Designing an antibody Fv against Sphingomonas acyl carrier protein

The target is acyl carrier protein from Sphingomonas: MDIASRVRIIASREFSRHIDDVQPETKLVTFGIDYIDIACLAIELQDRLGIELSHAELERLEKPTATVADLIGMVERAKVMA

The starting Fv, with heavy (HC) and light (LC) chains each numbered sequentially: VH: EVKLHQSGAELVNPGASVKISCKAPGYTATFLTAEWVKQRPGHGLEWIGEINLIKGRKNYNEKFKDKATFTADTSSNTAYMQLSSLTSDDSAVYYCAKGWIIYWGQGTTVTVSS VL: DIELTQSPSSMYASLGERVTITCKASQDILESLNWFQQKPGKSPKTLIYHASKLMDGVPSRFSGSGSGQDYSLIISSLEFEDMGIYYCLQAVQIPLTFGGGTKLELK

Backbone model:
Amino acid sequence: MDIASRVRIIASREFSRHIDDVQPETKLVTFGIDYIDIACLAIELQDRLGIELSHAELERLEKPTATVADLIGMVERAKVMA
Amino acid sequence: EVKLHQSGAELVNPGASVKISCKAPGYTATFLTAEWVKQRPGHGLEWIGEINLIKGRKNYNEKFKDKATFTADTSSNTAYMQLSSLTSDDSAVYYCAKGWIIYWGQGTTVTVSS
Amino acid sequence: DIELTQSPSSMYASLGERVTITCKASQDILESLNWFQQKPGKSPKTLIYHASKLMDGVPSRFSGSGSGQDYSLIISSLEFEDMGIYYCLQAVQIPLTFGGGTKLELK
Repeated sequence: MDIASRVRIIASREFSRHIDDVQPETKLVTFGIDYIDIACLAIELQDRLGIELSHAELERLEKPTATVADLIGMVERAKVMA
Repeated sequence: EVKLHQSGAELVNPGASVKISCKAPGYTATFLTAEWVKQRPGHGLEWIGEINLIKGRKNYNEKFKDKATFTADTSSNTAYMQLSSLTSDDSAVYYCAKGWIIYWGQGTTVTVSS
Repeated sequence: DIELTQSPSSMYASLGERVTITCKASQDILESLNWFQQKPGKSPKTLIYHASKLMDGVPSRFSGSGSGQDYSLIISSLEFEDMGIYYCLQAVQIPLTFGGGTKLELK
């Protein structure tokens, strides 16, 4: 399974949304989430995918324009930096 | 290996309530979501629902939304499920799990007398 | 709700035999499938997660495969301790759902 699908599943479960509503183009703000939700997601991503995520990367996800594609990109960068 | 510890077996009267606890080791930060599962002979396994221990967010299987109530104590890494208005149909083994049902507790048997 | 159909519902097999158990989902579950074993009177033990990833401490004779709607659990060479009931579980969307189980007995 590719990283994109794995990230979409983790986000859908963490944000309590149907997987079909969690598409790469979907803006994170549409989930009605706060910084605690992002922190919980980060913990799940690190634990399940065996990666480390920087504070700088997580801060980028707080932008109102941030999308699921941005989330996927963050995870892909974290796996390459290993 | 993650070991979830559940509270002990319960023998209760019809109409009563029970509260089952599920505790993860004190140093684990990864007990973020607790899942609850019912198992009866002849009925297979049924997902009751889940709770996020940090946010308190809850998702109930519609079948159980009037039967089960989830709570949690983040400081003790403990999740709780209360079952109300017990009938013989509620006699079962109840499991907690974490990691979206990757790690299982030992189970709690509830027996509703009569 | 996503329905999981396991096959067979029960089977007999000999020691050393290759055993295959299947789980079919009513829709694509994106490889978000766990396999677990349950022995009489015991709690479930997860063997495989994410369709093909082996849990730590599970013998390498166990493997999982599949994608989309079709998944398999394989025991390459059956051992006596492998008797029990095997279940699949999808974790892609709520309500989380289980297969009906496959009872594996020694021939």

All structures and binding outcomes here are computed predictions, and none has been measured.

Q: What happens with tyrosine in place of HC Thr30 and histidine in place of LC Val92?

A: Predicted binding is greatly reduced. Thr30 has no stable contact, while Val92 rests against target Ile9 and Ile19. A polar ring may suit that hydrophobic patch poorly, but the variant cannot be placed reliably, so the cause is uncertain.

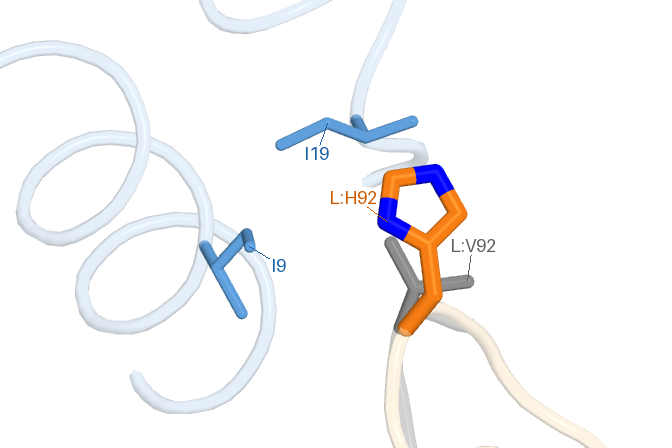
Histidine (orange) in place of LC Val92 (gray), overlaid on the earlier pose beside target Ile9 and Ile19 (blue). These views use one predicted model apiece and draw its polar contacts as dashes; a bond that most other predictions lack is treated as absent in the text.

Q: What about lysine in place of HC Leu32 and glutamate in place of LC Leu30?

A: Again predicted binding is sharply reduced, with no dependable model of the complex. The original leucines cover target Ile43 and Glu44 (HC) and Ile9 and Ile19 (LC). Burying charges against isoleucines is probably costly.

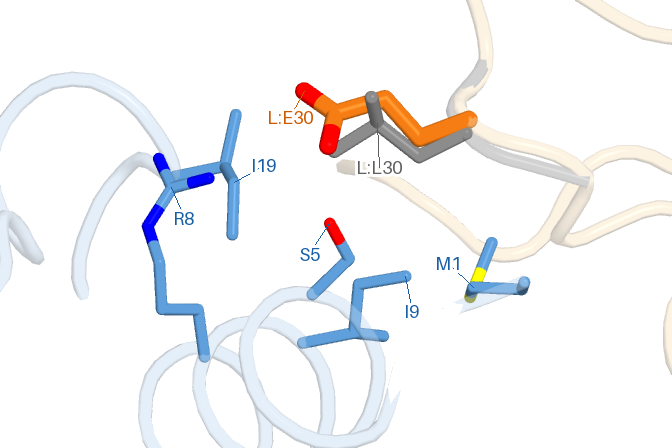
Glutamate in place of LC Leu30, overlaid on the earlier pose near target Ile9 and Ile19.

Q: How does the Fv fare with glutamate in place of both LC Ser32 and LC Leu96?

A: Predicted binding is improved. Leu96 only grazes target Arg13, whereas Glu96 lies against it and forms a salt bridge. Position 32 trades light contact with target Met1 and Ile9 for light contact with Met1, Arg6 and Arg48. Acids plausibly complement this arginine-rich surface, and both carry forward in the best design so far.

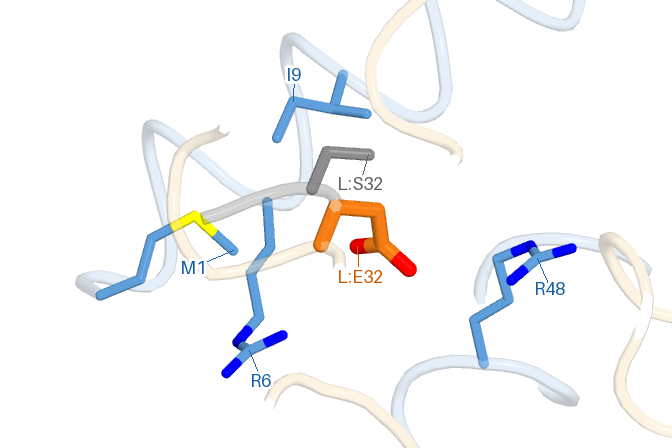
Glutamate in place of LC Ser32, with target Met1, Arg6, Ile9 and Arg48.

Q: What follows from isoleucine in place of HC Leu32 and phenylalanine in place of HC Glu50?

A: Predicted binding is reduced. Ile32 keeps target Cys40 and Ile43 but loses Glu44. Phe50 touches target Arg13 without the salt bridge that Glu50 makes. Either loss could matter.

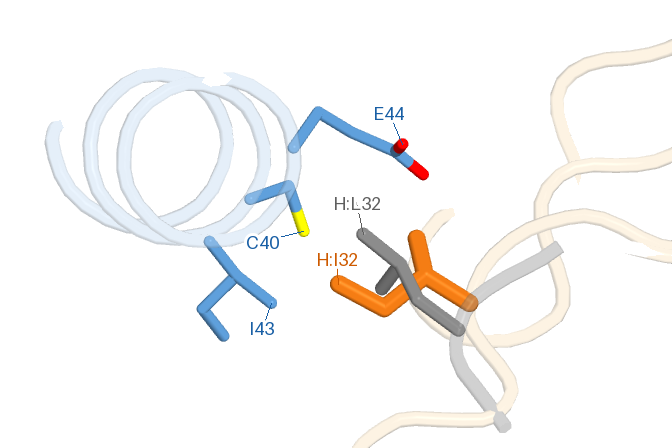
Isoleucine in place of HC Leu32, with target Cys40, Ile43 and Glu44.

Q: And arginine in place of HC Lys55, with glutamine in place of HC Trp100?

A: This pair greatly reduces predicted binding. Arg55 preserves the salt bridges to target Asp34 and Asp37. Gln100 hydrogen-bonds to target Arg48 but gives up tryptophan's packing against Ile9 and Ile10, the likelier source of the drop.

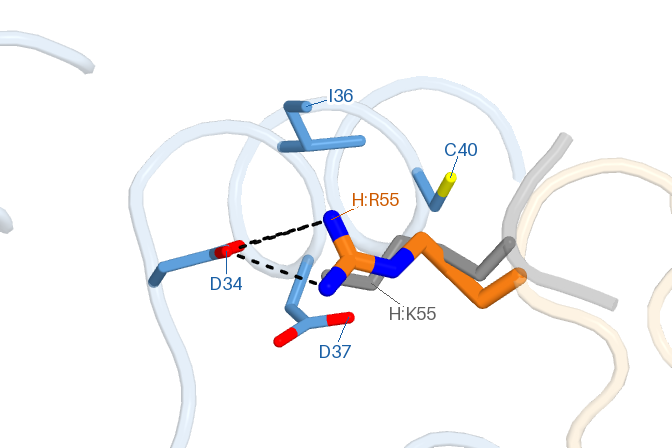
Arginine in place of HC Lys55, with target Asp34, Ile36 and Asp37.

Q: What do aspartate in place of HC Asn52 and phenylalanine in place of HC Asn59 do?

A: They leave predicted binding much reduced. Asn52 only brushes target Glu14 and Cys40, while Asp52 brings a negative charge close to Glu14. Phe59 touches target Ser16 but loses the hydrogen bond to it. Repulsion and the missing bond may both contribute.

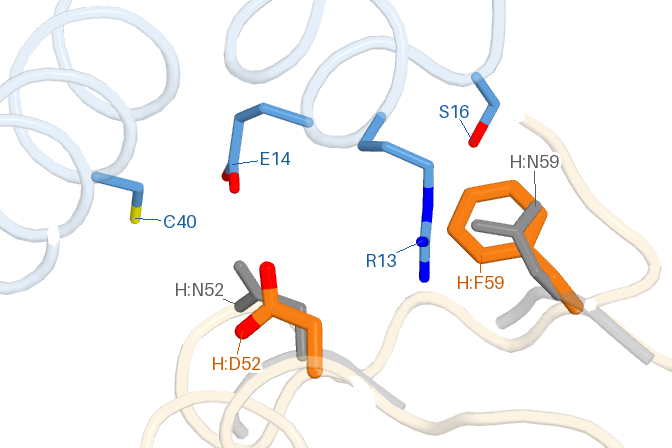
Aspartate in place of HC Asn52 and phenylalanine in place of HC Asn59, near target Glu14 and Ser16.

Q: Suppose the Fv has asparagine in place of HC Ile54 and glutamine in place of HC Trp100?

A: Predicted binding is greatly reduced, and no trustworthy pose emerges. Ile54 normally meets target Cys40, and Trp100 spans Ile9, Ile10, Arg13 and Arg48. Smaller or more polar side chains presumably cover these surfaces less well.

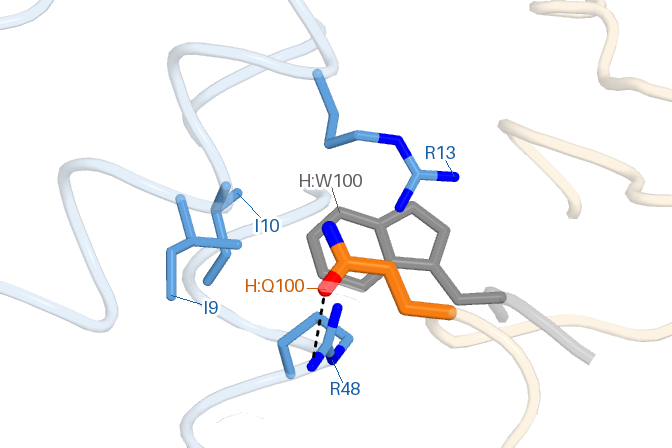
Glutamine in place of HC Trp100, with target Ile9, Ile10, Arg13 and Arg48.

Q: What about tyrosine in place of HC Trp100 and valine in place of LC Ile94?

A: Predicted binding is essentially unchanged. Tyr100 loses target Ile9 but holds Ile10, Arg13 and Arg48, and Val94 meets Arg13 as isoleucine does. Both substitutions seem tolerated, but neither is kept.

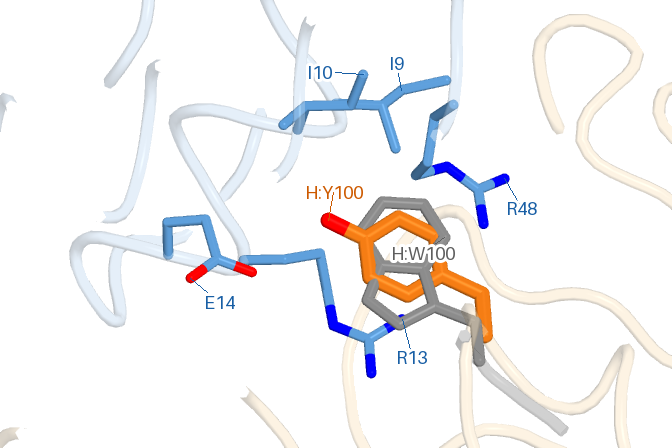
Tyrosine in place of HC Trp100, with target Ile9, Ile10, Arg13 and Arg48.

Q: What comes of histidine in place of HC Asn52 and tyrosine in place of HC Trp100?

A: Here predicted binding is improved. His52 turns asparagine's glancing contacts into a hydrogen bond to target Glu14 and packing against Cys40, while Tyr100 again holds Ile10, Arg13 and Arg48. HC Lys55 shifts from target Asp34 to Glu14, and HC Lys98 pairs with Asp47. The previous round hints that histidine drives the gain, though it is never tested alone. Both substitutions join the best design so far.

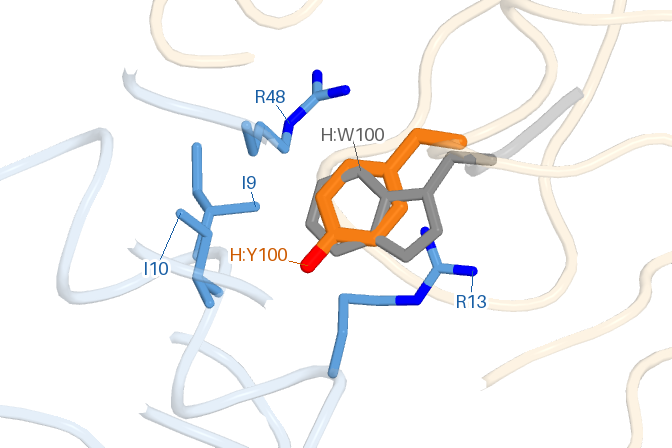
Tyrosine in place of HC Trp100, beside target Ile10, Arg13 and Arg48.

Q: What is the effect of glutamate in place of LC Lys53 and leucine in place of LC Glu96?

A: Predicted binding is sharply reduced. Neither side chain at 53 makes a lasting contact, but Leu96 forfeits the salt bridge and packing with target Arg13. That points to the value of an acid at 96.

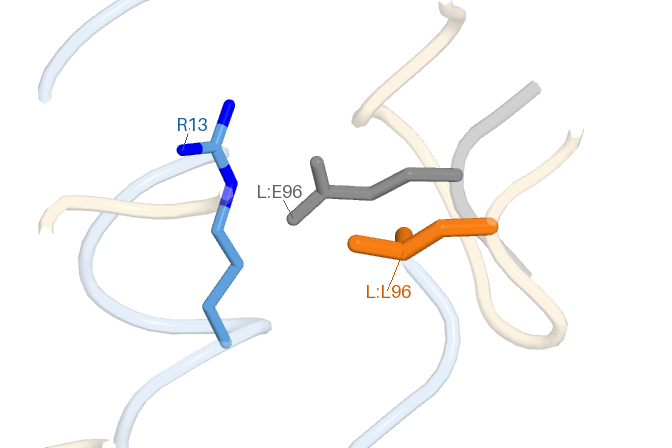
Leucine in place of LC Glu96, with target Arg13.

Q: How about valine in place of HC Ile54 and aspartate in place of LC Glu31?

A: Predicted binding stays about the same. Val54 still meets target Cys40, and either acid at 31 only skims Arg6. These shorter side chains preserve the chemistry and are not adopted.

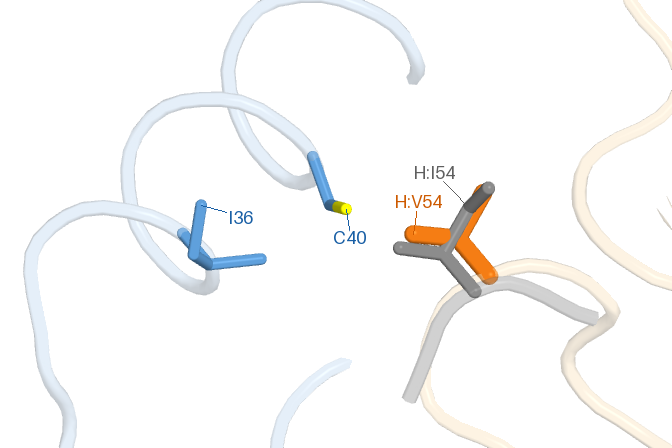
Valine in place of HC Ile54, with target Ile36 and Cys40.

Q: What happens with isoleucine in place of HC Leu32 and alanine in place of LC Leu30?

A: The result is a large reduction in predicted binding. Ile32 again misses target Glu44. Ala30 has little contact with target Ile9, and the backbone hydrogen bond from this position to Arg6 disappears. Leucine's reach may matter at both sites.

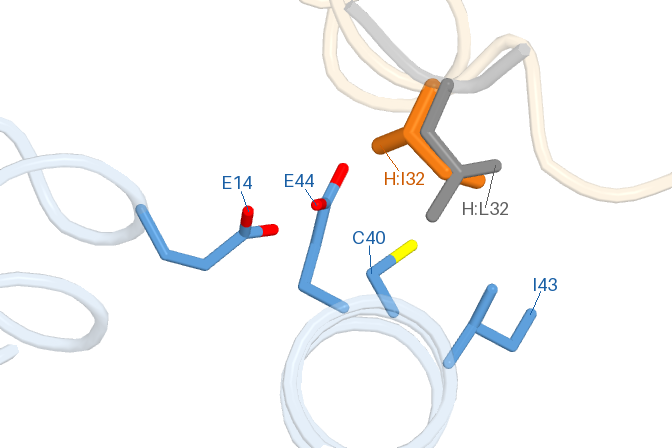
Isoleucine in place of HC Leu32, near target Cys40, Ile43 and Glu44.

Q: And valine in place of HC Ile54, with histidine in place of HC Tyr100?

A: Predicted binding is reduced. Val54 keeps target Cys40, while His100 adds a hydrogen bond to Arg48 but no longer reaches Ile10. Since valine seemed tolerated earlier, the smaller ring is the likelier cause.

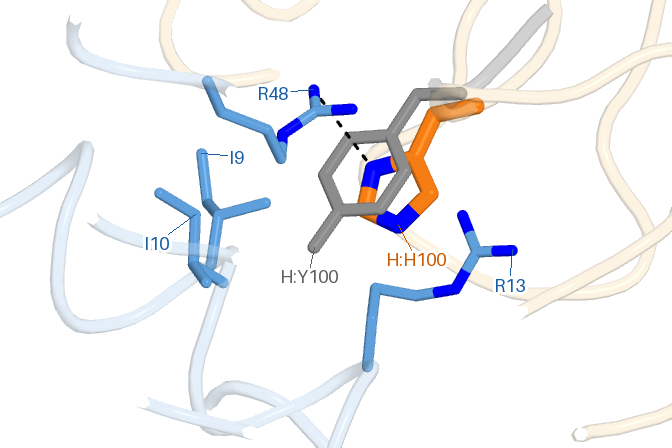
Histidine in place of HC Tyr100, with target Ile10, Arg13 and Arg48.

Q: What do threonine in place of HC Ile54 and serine in place of HC Tyr100 bring?

A: Predicted binding is greatly reduced. Thr54 lets go of target Cys40. Ser100 hydrogen-bonds to target Arg48 but abandons all of tyrosine's packing, for which that bond appears to be a poor exchange.

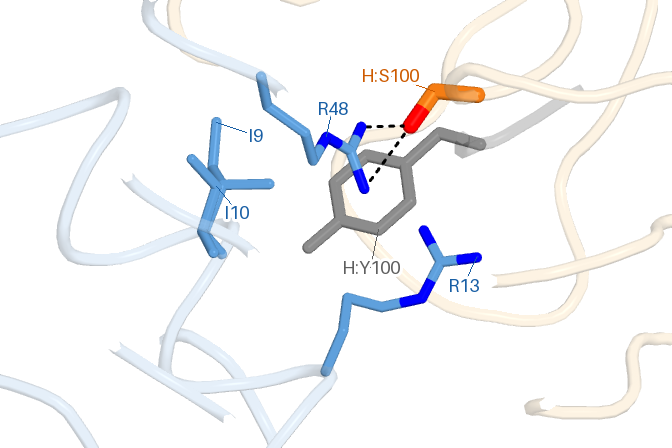
Serine in place of HC Tyr100, with target Ile10, Arg13 and Arg48.

Q: What about threonine in place of HC Lys55 and tryptophan in place of HC Tyr100?

A: This round reduces predicted binding. Trp100 regains target Ile9, but the short, neutral Thr55 loses lysine's salt bridges to Glu14 and Asp37. The two aromatics seemed comparable earlier, so the lost charge is the likelier explanation.

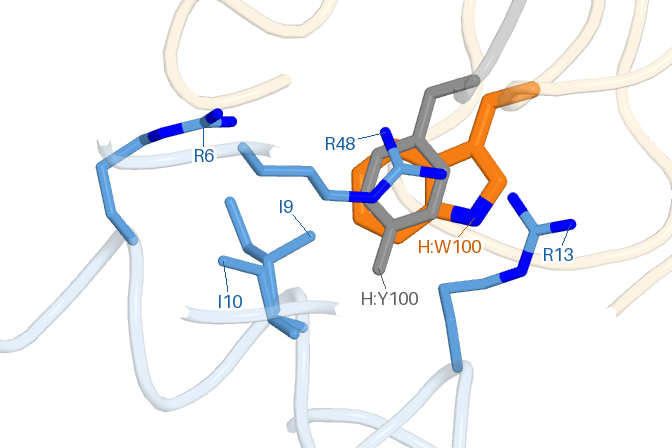
Tryptophan in place of HC Tyr100, with target Ile9, Ile10, Arg13 and Arg48.

Q: How does the Fv respond to glutamate in place of HC Tyr100 and tyrosine in place of LC Ser52?

A: Predicted binding is much reduced. LC position 52 has no stable contact either way. Glu100 forms salt bridges with target Arg13 and Arg48 but loses Ile10, and HC Gly99 loses its backbone hydrogen bond to Arg48. Even among arginines, charge apparently cannot replace this ring.

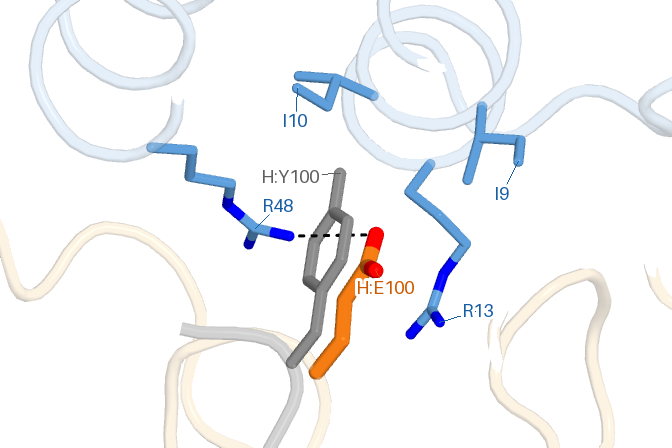
Glutamate in place of HC Tyr100, with target Ile10, Arg13 and Arg48.

Q: What follows from arginine in place of HC Leu32 and leucine in place of LC Glu32?

A: Predicted binding is sharply reduced, and the pose is unreliable. In the best design so far, HC Leu32 covers target Cys40, Ile43 and Glu44, and LC Glu32 forms salt bridges with Arg6 and Arg48. Adding charge to the first site or removing it from the second could be responsible.

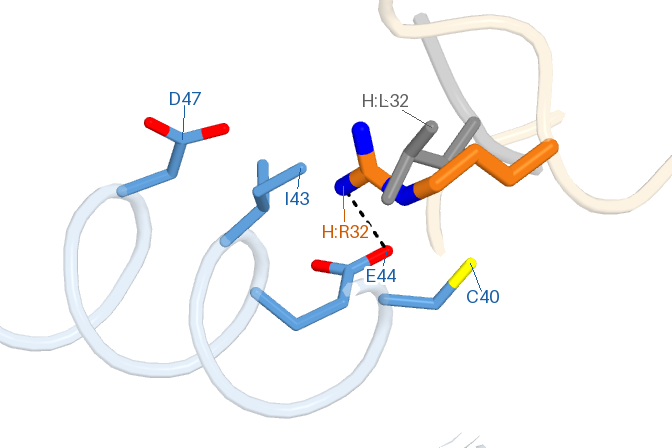
Arginine in place of HC Leu32, with target Cys40, Ile43, Glu44 and Asp47.

Q: What happens with tyrosine in place of HC Arg57 and isoleucine in place of LC Leu30?

A: Predicted binding is greatly reduced, with no reliable pose to explain why. Arg57 hydrogen-bonds to the backbone of target Glu14 and Phe15, which tyrosine may be unable to mimic. Isoleucine branches differently from leucine and might fit less well against target Ile9.

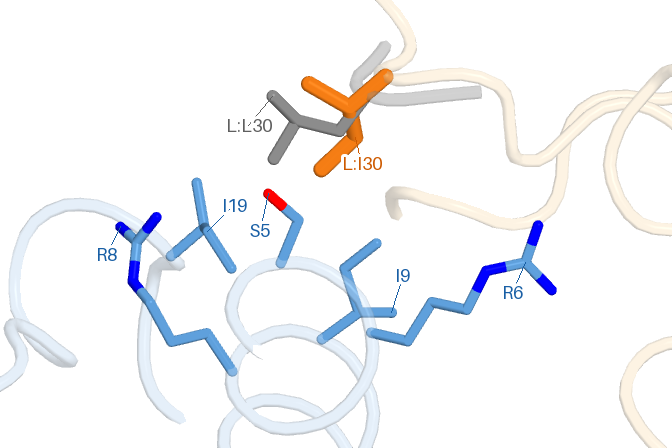
Isoleucine in place of LC Leu30, with target Arg6, Ile9 and Ile19.

The best design overall carries HC His52, HC Tyr100, LC Glu32 and LC Glu96. Its interface is modelled with confidence, and its predicted binding is greatly improved over the start.

Its sequence is: VH: EVKLHQSGAELVNPGASVKISCKAPGYTATFLTAEWVKQRPGHGLEWIGEIHLIKGRKNYNEKFKDKATFTADTSSNTAYMQLSSLTSDDSAVYYCAKGYIIYWGQGTTVTVSS VL: DIELTQSPSSMYASLGERVTITCKASQDILEELNWFQQKPGKSPKTLIYHASKLMDGVPSRFSGSGSGQDYSLIISSLEFEDMGIYYCLQAVQIPETFGGGTKLELK

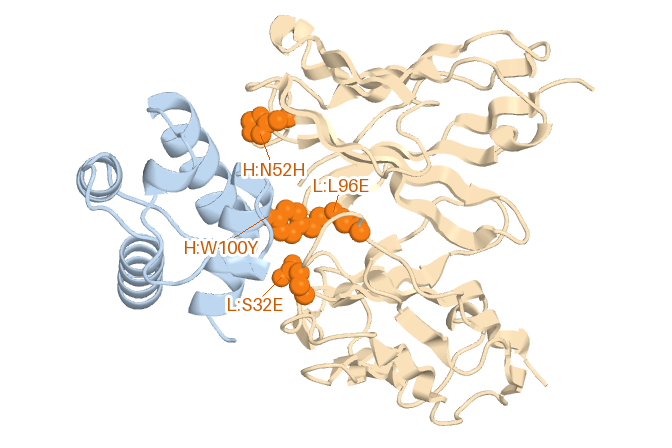
The final complex, with the target pale blue, the binder pale orange and side chains that differ from the start as orange spheres.

Against this target, the predictions favor acids facing the arginines: HC Glu35, HC Glu50 and LC Glu96 at Arg13, and LC Glu32 at Arg6 and Arg48. At HC 100 they favor a large aromatic, tyrosine or tryptophan, that reaches target Ile10 as well as Arg13 and Arg48. Around target Glu14, Ser16 and Asp37, they favor hydrogen-bond donors and positive charge, supplied by HC His52, Lys55, Arg57 and Asn59. Aliphatic side chains suit the hydrophobic patches: HC Leu32 at target Ile43, HC Ile54 or valine at Cys40, and LC Leu30 and Val92 at Ile9.

Because the substitutions come in pairs, these preferences are inferences. The predictions argue against charging or reshaping those leucines, placing an acid beside target Glu14, giving up the salt bridges to Arg13, or trading the large ring at HC 100 for a smaller polar or charged side chain.